# Mutating a minibinder against an RNA 2',3'-cyclic phosphodiesterase

The starting design is a 65-residue helical minibinder set against an RNA 2',3'-cyclic phosphodiesterase from Candidatus Pacearchaeota. All structures and binding effects here are computed, not observed.

Target sequence: MRTFICLDLPNDVLDEIVKVQERLSKTNLIKGKFTEKQNIHLTLKFLGNIDKAKLNEVKERLNELKFKKFNLKLSKLGVFSEKSVRIVWVSVVGQELFELQKDIDFCLRDLFEKEDRFMGHITIVRPKAVKNKEKLLDELKNIGFSKLNFEADKIYLKKSELTTLGPRYETLMKISCS

Starting binder sequence: GIEDAFDRSKSLMENAKTAAEVRAHFEGFKARIAKIATPEEEILAAGMTQELKDMLLEAEERESQ

A model of the two together, with the target as the first chain:
């Protein structure tokens, strides 16, 4: 079963992201997949395809994880390559996010490779085709954010199931801050 | 730069025939960005790596079914 660890977002932050997705959709510049509201999340670690025995060991390790709640902020829209726009993301900033990700890596260190590098980001669109790349990149720069702070107080272990309609996520474990 | 490495590696991974080939291309990407990413590029390179890792793990799951 394919699994990952993530933060979910509060409804007001999700609503903000959906408004941005709607604005991008109304440009008619993108053919592709806009991430469904219920699937919008910030991935902390990909675990990959694991069996039930390894899943139980992961759950035992995560049960020992301690973290304090902290604030995060949506920052800017971006892409990984301006030459080939296949992912549109929102960056998320907050120092404690990096510390939490490192703690997760340490917690699981003999089960999975550590993430050598980490970027807090939320994928919101996966374009298959872009009609006018220069205009799209300009639009991404011109979308104004409120600096929307939100609180992270829970992380989730989820499984992903591929369906004909796209991925469906199921929560396997919730880890709350202490 | 790192954008070219990302585009090239993503294409190679998409066109690979086995999960072992997908993993080889992913590891090549990580080695390449370790060599060429500037300090200012480290965060973006991290996001690229995360996205290609997701692609790798999806390919490994499909092959295991």
């Amino acid at each position: 079963m394919r699994t990952f660890i993530c933060l979910d977002l509060p409804n007001d932050v999700l609503d903000e992201i959906v408004k941005v997705q709607e604005r991008l959709s109304k440009t008619n510049l993108i053919k592709g997949k806009f991430t469904e509201k219920q699937n919008i999340h910030l991935t902390l670690k990909f675990l990959g395809n694991i069996d039930k025995a390894k899943l139980n060991e992961v759950k035992e390790r995560l049960n020992e994880l301690k973290f304090k709640k902290f604030n995060l902020k949506l920052s800017k829209l971006g892409v990984f390559s301006e030459k080939s726009v296949r992912i549109v993301w929102v960056s998320v900033v907050g120092q404690e996010l990096f510390e939490l990700q490192k703690d997760i890596d340490f917690c699981l260190r003999d089960l999975f490779e550590k993430e050598d590098r980490f970027m807090g980001h939320i994928t919101i669109v996966r374009p298959k085709a872009v009609k006018n790349k220069e205009k799209l990149l300009d639009e991404l720069k011109n979308i104004g954010f409120s600096k929307l702070n939100f609180e992270a107080d829970k992380i989730y272990l989820k499984k992903s199931e591929l369906t004909t309609l796209g991925p469906r996520y199921e929560t396997l474990m919730k880890i709350s801050c202490s | 730069g790192i954008e070219d490495a990302f585009d090239r590696s993503k294409s190679l991974m998409e066109n690979a025939k086995t999960a072992a080939e997908v993993r080889a291309h992913f590891e090549g990407f990580k080695a390449r960005i370790a060599k060429i990413a500037t300090p200012e590029e480290e965060i973006l390179a991290a996001g690229m790596t995360q996205e290609l890792k997701d692609m790798l793990l999806e390919a490994e799951e499909r092959e295991s079914q």

The binder's helix 1 lies along the target loop from Phe80 to Arg86. Helix 2 contributes a salt bridge, while helix 3 runs past target Met119, His121, Phe46 and Arg2. Each trial mutates the parent sequence, the best binder so far. Residues belong to the binder unless identified as the target's.

## Trial 1: Glu51Trp and Glu61Trp

Would changing glutamates 51 and 61 to tryptophan make predicted binding weaker or stronger?

Result: Probably neither; roughly equal. In helix 3, Trp51 gives up hydrogen bonds to target His121 and Thr123 and a salt bridge to target Arg126, but packs against target Phe80, Arg86 and Ile87. Trp61 adds contact with target Asn49. Packing may offset the polar losses.

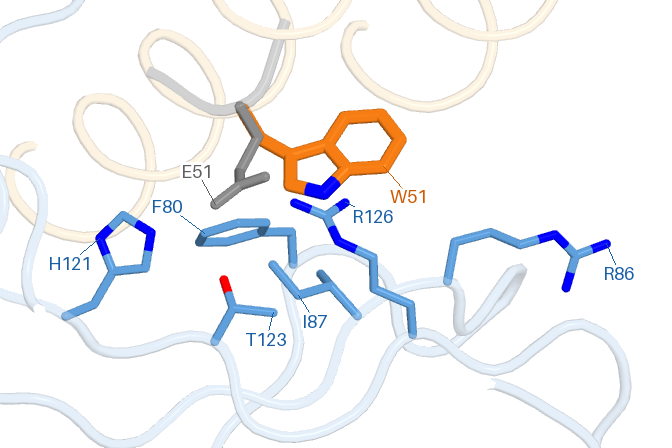
Glu51Trp near target Phe80, Ile87 and Arg126, with the old side chain gray, the new one orange and target residues blue. Here and below, any dashes link polar atoms that lie close in one sampled model; some don't hold up in repeat predictions, and the text doesn't count them.

## Trial 2: Phe6Val and Met48Val

Is changing phenylalanine 6 and methionine 48 to valine likely to gain or lose affinity?

Result: Likely to lose a great deal. The original residues, from helices 1 and 3, both rest on target Phe80. Valines may be too short to cover that ring, though the variant yields no reliable bound structure to inspect.

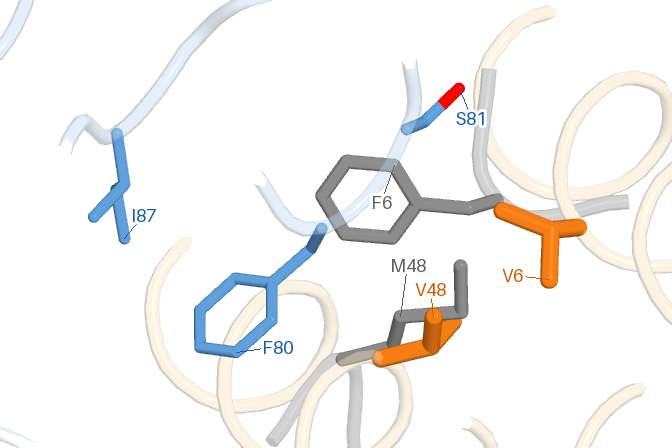
Phe6Val and Met48Val near target Phe80, Ser81 and Ile87.

## Trial 3: Phe6Gln and Ala34Thr

Are phenylalanine 6 to glutamine and alanine 34 to threonine likely to make the binder stickier?

Result: No, likely far less sticky. Again the binder cannot be placed with confidence. Ala34, in helix 2, only grazes target Arg117, so suspicion falls on losing the Phe6 ring against target Phe80, although neither mutation is isolated.

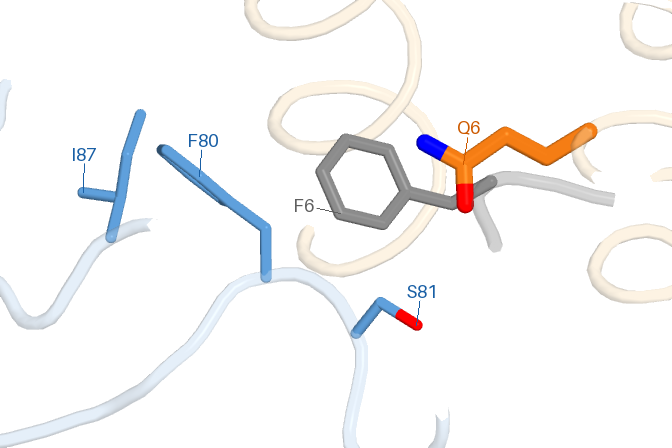
Phe6Gln near target Phe80, Ser81 and Ile87.

## Trial 4: Leu57Phe and Glu61Pro

Are leucine 57 to phenylalanine and glutamate 61 to proline bad news for predicted binding?

Result: Yes, very bad news. Phe57 keeps leucine's contacts with target Phe46 and Gly48 and also reaches target Arg2, but Pro61 and Asp54 lose their hold on that arginine. Proline may distort the end of helix 3, or the larger ring may fit poorly.

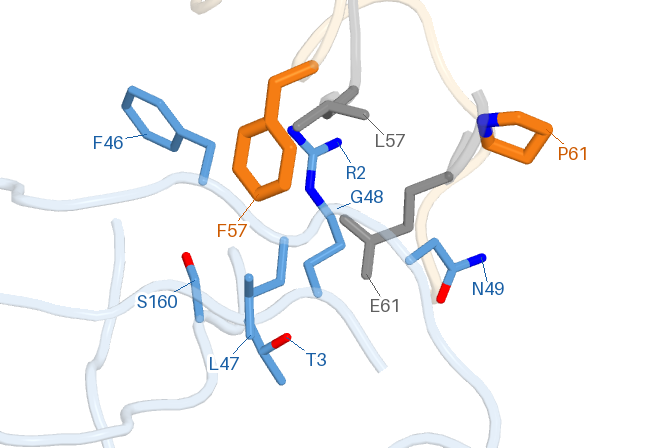
Leu57Phe and Glu61Pro near target Arg2, Phe46, Gly48 and Asn49.

## Trial 5: Asp54Leu

Does aspartate 54 to leucine improve, impair or maintain modelled binding?

Result: It likely improves it. This helix 3 position loses its salt bridge with target Arg2 but still packs against target Phe46. Leucine plausibly suits the aromatic ring better and avoids the cost of burying a charge. Leu54 joins the parent sequence.

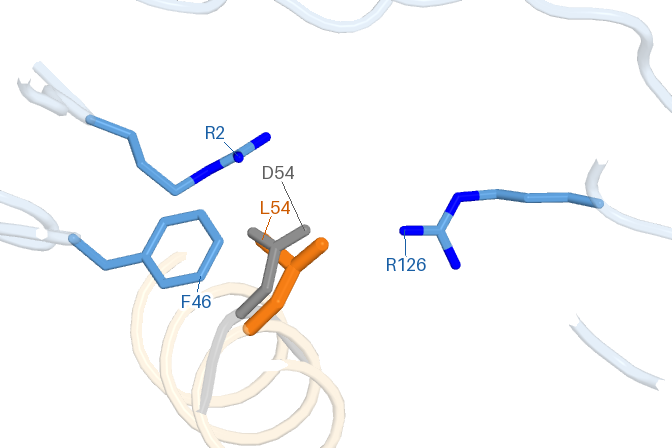
Asp54Leu near target Arg2, Phe46 and Arg126.

## Trial 6: Glu51Arg

Does glutamate 51 to arginine enhance predicted binding?

Result: No, it reduces it. Packing against target Phe80 and Ile87 survives, but the bridge to target Arg126 goes, and Lys10 and Glu14 let go of target Arg86. Since the Trp51 variant tolerates losing that bridge, positive charge near these arginines is the likelier problem.

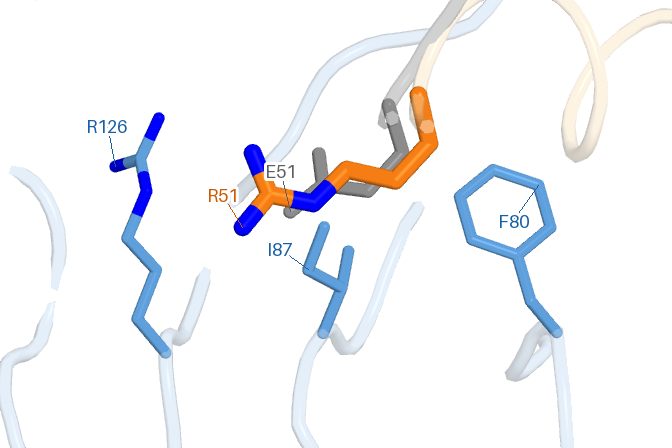
Glu51Arg near target Phe80, Ile87 and Arg126.

## Trial 7: Asp4Phe and Ala45Ser

Would aspartate 4 to phenylalanine with alanine 45 to serine weaken or strengthen predicted binding?

Result: Probably neither. Position 4, early in helix 1, loses its salt bridge with target Lys83 and finds no lasting replacement. Ser45, like alanine, merely brushes target Arg117. The bridge appears dispensable.

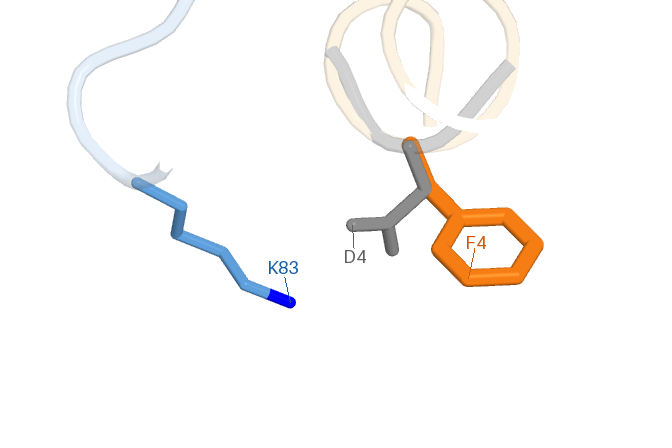
Asp4Phe near target Lys83.

## Trial 8: Leu44Glu and Lys53Arg

Is leucine 44 to glutamate with lysine 53 to arginine likely to gain or lose affinity?

Result: Likely to lose heavily. Arg53 keeps lysine's salt bridge to target Glu115 and adds one to target Glu113. Glu44, however, puts a charge against target Phe80 where leucine offers a nonpolar surface, which may outweigh the extra bridge.

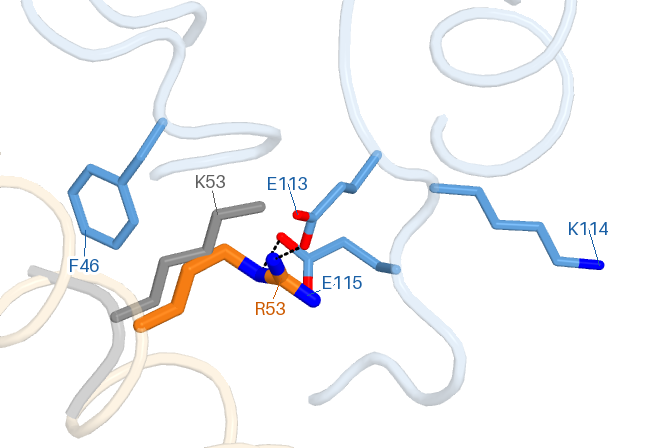
Lys53Arg near target Phe46, Glu113 and Glu115.

## Trial 9: Glu58Lys

Is glutamate 58 to lysine likely to make the binder stickier?

Result: No, likely unchanged. Glutamate, late in helix 3, hardly reaches target Arg2. Lysine packs against it but brings like charges together, and the effects may cancel.

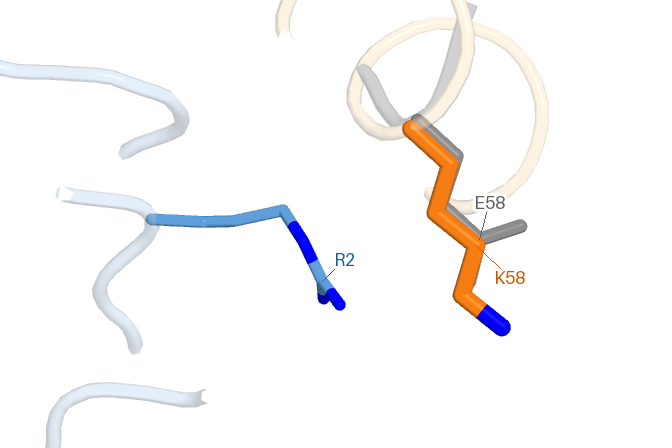
Glu58Lys near target Arg2.

## Trial 10: Gln50His and Ser64Ala

Are glutamine 50 to histidine and serine 64 to alanine bad news for predicted binding?

Result: Yes, severely so, and no dependable complex emerges. In the parent sequence, Gln50 lies against target Phe118 and His121 and hydrogen-bonds to the backbone of target Met119, while Ser64 bonds to target Asn49. The central glutamine seems the costlier loss, but this pair cannot settle that.

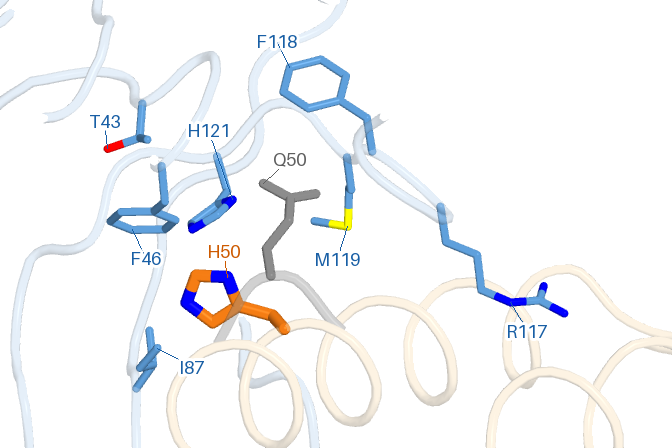
Gln50His near target Phe118, Met119 and His121.

## Trial 11: Lys10Tyr and Lys53Arg

Does lysine 10 to tyrosine with lysine 53 to arginine improve, impair or maintain modelled binding?

Result: It likely improves it. Tyr10, in helix 1, packs against target Arg86 without lysine's charge repulsion. Arg53 keeps the bridge to target Glu115 and gains contact with target Phe46, while Phe6 now reaches target Ile87. Either mutation could be responsible, and both join the parent sequence. Arg53's presence here also points to Glu44 as the liability in trial 8.

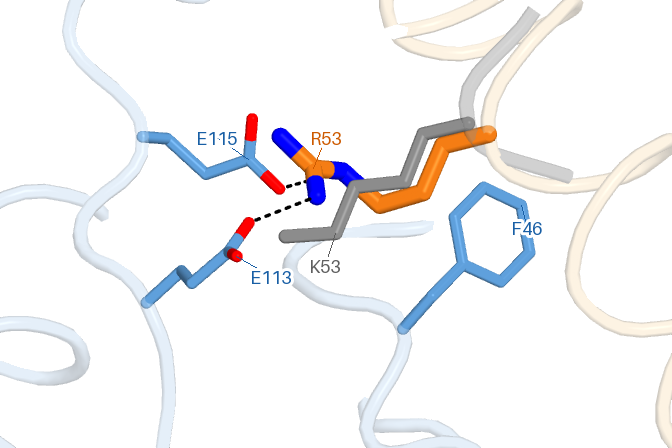
Lys53Arg near target Phe46, Glu113 and Glu115.

## Trial 12: Arg23Lys and Glu42Phe

Does arginine 23 to lysine with glutamate 42 to phenylalanine enhance predicted binding?

Result: No, it is essentially unaltered. Position 23, in helix 2, makes no persistent target contact either way. Phe42, early in helix 3, leans on target Arg117 as glutamate does, suggesting that charge matters little there.

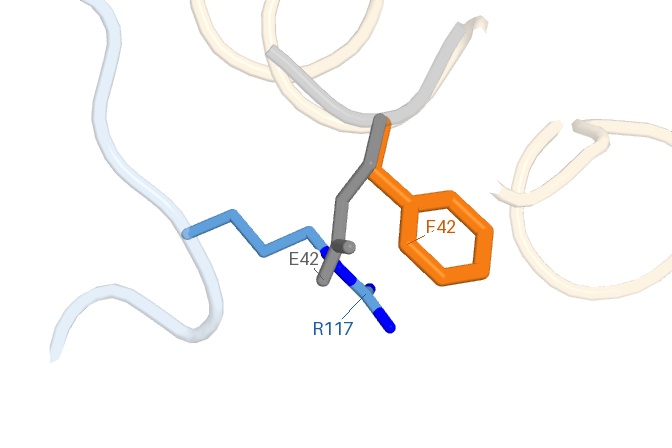
Glu42Phe near target Arg117.

## Trial 13: Leu44Ile and Met48Trp

Would leucine 44 to isoleucine with methionine 48 to tryptophan weaken or strengthen predicted binding?

Result: Much weaker, most likely. Both positions still meet target Phe80, and Ile44 adds target Trp89. Yet Phe6, Arg53 and Glu58 lose contacts with target Ile87, Phe46 and Leu162, respectively. The bulky tryptophan may push the binder out of position.

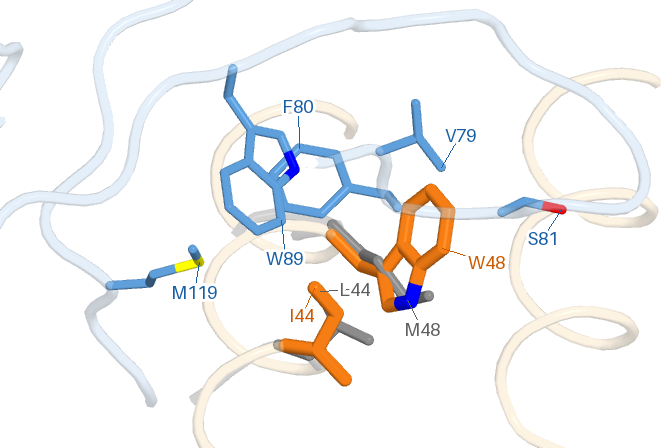
Leu44Ile and Met48Trp near target Phe80, Trp89 and Met119.

## Trial 14: Gly47Ile

Is glycine 47 to isoleucine likely to gain or lose affinity?

Result: Likely to lose a lot. Glycine, in helix 3, lightly touches target Phe80, Met119 and His121. Isoleucine packs against these and target Trp89, but Glu3 loses its hydrogen bond to the backbone of target Glu82, and Phe6 leaves target Ile87. The side chain probably acts as a wedge.

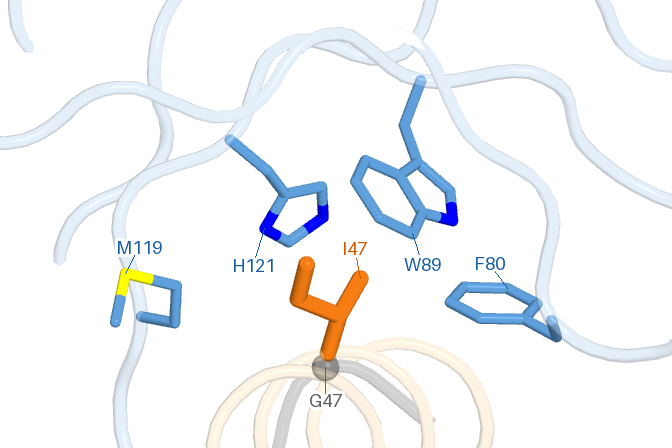
Gly47Ile near target Phe80, Trp89, Met119 and His121.

## Trial 15: Glu42Leu and Ile43Glu

Are glutamate 42 to leucine and isoleucine 43 to glutamate likely to make the binder stickier?

Result: No, likely unchanged. Position 42 still rests on target Arg117, and position 43 on target Met119. These contacts seem fairly indifferent to side-chain polarity.

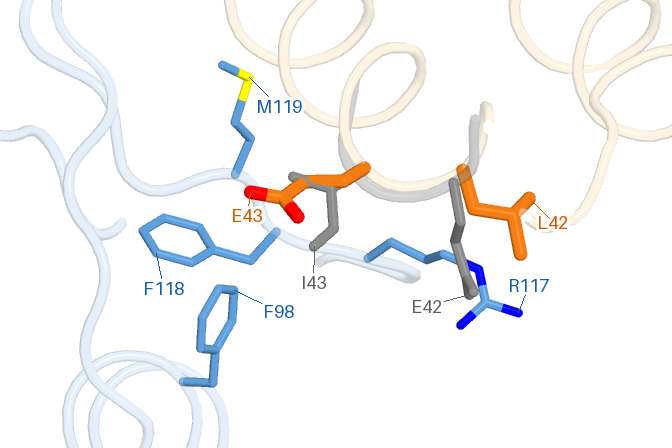
Glu42Leu and Ile43Glu near target Arg117, Phe118 and Met119.

## Trial 16: Gly47Tyr

Is glycine 47 to tyrosine bad news for predicted binding?

Result: Yes, very bad news. Tyrosine reaches well beyond glycine, contacting target Trp89 and Ser91 and hydrogen-bonding to the backbone of target Gly120. But Phe6, Arg53 and Glu58 lose the same contacts as in trial 13. As with isoleucine, bulk here seems to unseat the rest of the interface.

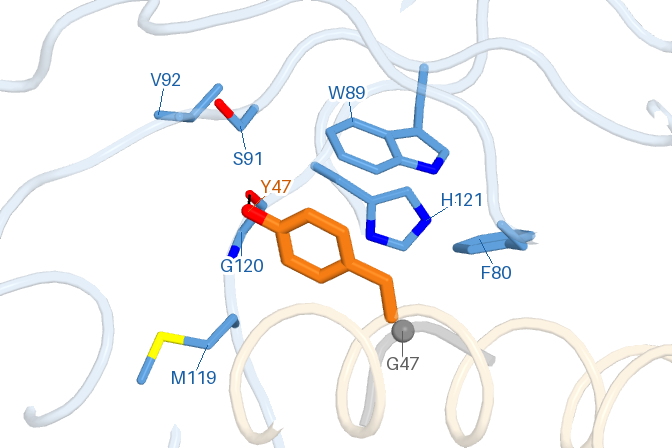
Gly47Tyr near target Trp89, Ser91, Gly120 and His121.

## Trial 17: Leu44Ile and Leu57Asp

Does leucine 44 to isoleucine with leucine 57 to aspartate improve, impair or maintain modelled binding?

Result: It likely maintains it. Ile44 extends from target Phe80 to target Trp89 and Met119, while Asp57 trades target Phe46 and Gly48 for target Arg2. Arg53 loses its salt bridge, but Glu51 regains hydrogen bonds to target His121 and Thr123. Gains and losses may balance, and Ile44's acceptance here implicates Trp48 in trial 13.

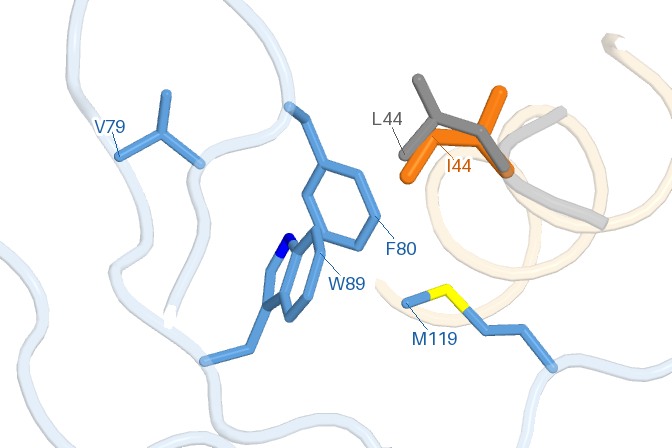
Leu44Ile near target Phe80, Trp89 and Met119.

## Trial 18: Glu3Arg and Phe6Val

Does glutamate 3 to arginine with phenylalanine 6 to valine enhance predicted binding?

Result: No, it reduces it. Arg3 replaces glutamate's backbone hydrogen bond to target Glu82 with a salt bridge, and bonds to the backbone of target Val79 and Phe80. Val6 touches target Ser81 instead of target Phe80 and Ile87. The new polar links apparently cannot make up for the missing ring.

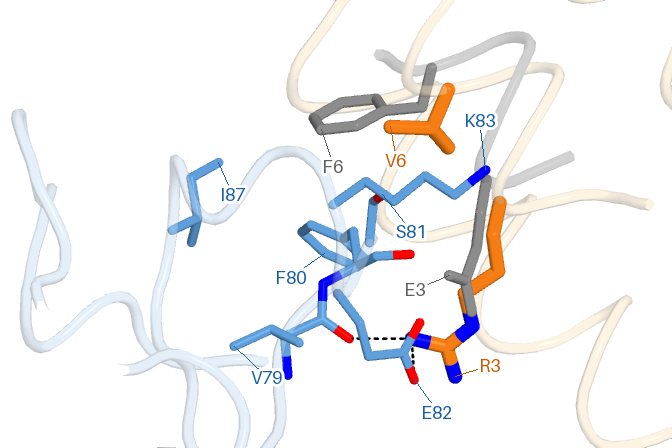
Glu3Arg and Phe6Val near target Phe80, Ser81, Glu82 and Ile87.

## The final design

The best design comes from trial 11 and carries aspartate 54 to leucine, lysine 10 to tyrosine and lysine 53 to arginine. Its interface is confidently modelled, and it is predicted to bind far better than the start.

Final binder sequence: GIEDAFDRSYSLMENAKTAAEVRAHFEGFKARIAKIATPEEEILAAGMTQELRLMLLEAEERESQ

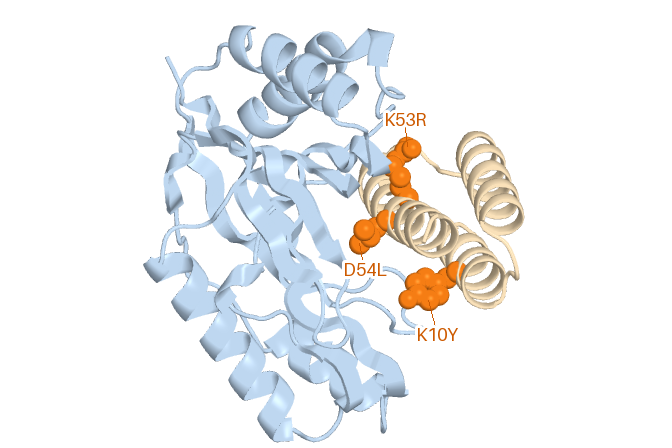
The final complex, with the target pale blue, the binder pale orange and side chains that differ from the start as orange spheres.

## What this target wants

The predictions favor nonpolar cover for two target rings. Target Phe80 is served by aromatic Phe6 and medium-sized Leu44 and Met48, although the evidence comes from paired mutations. Target Phe46 prefers leucine to aspartate at 54, even at the price of a salt bridge.

Between these patches, the predictions favor glycine at 47 and retaining Gln50 for its backbone hydrogen bond. They also favor Tyr10 beside target Arg86 together with Arg53 beside target Phe46 and Glu115. Positions 4, 23, 42, 43, 45 and 58 appear more forgiving.

Avoid bulk at 47 and positive charge at 51. Charge at 44, tryptophan at 48, loss of the ring at 6 and Phe57 with Pro61 are also suspect. Extra contacts are not expected to help when they disturb the fit elsewhere.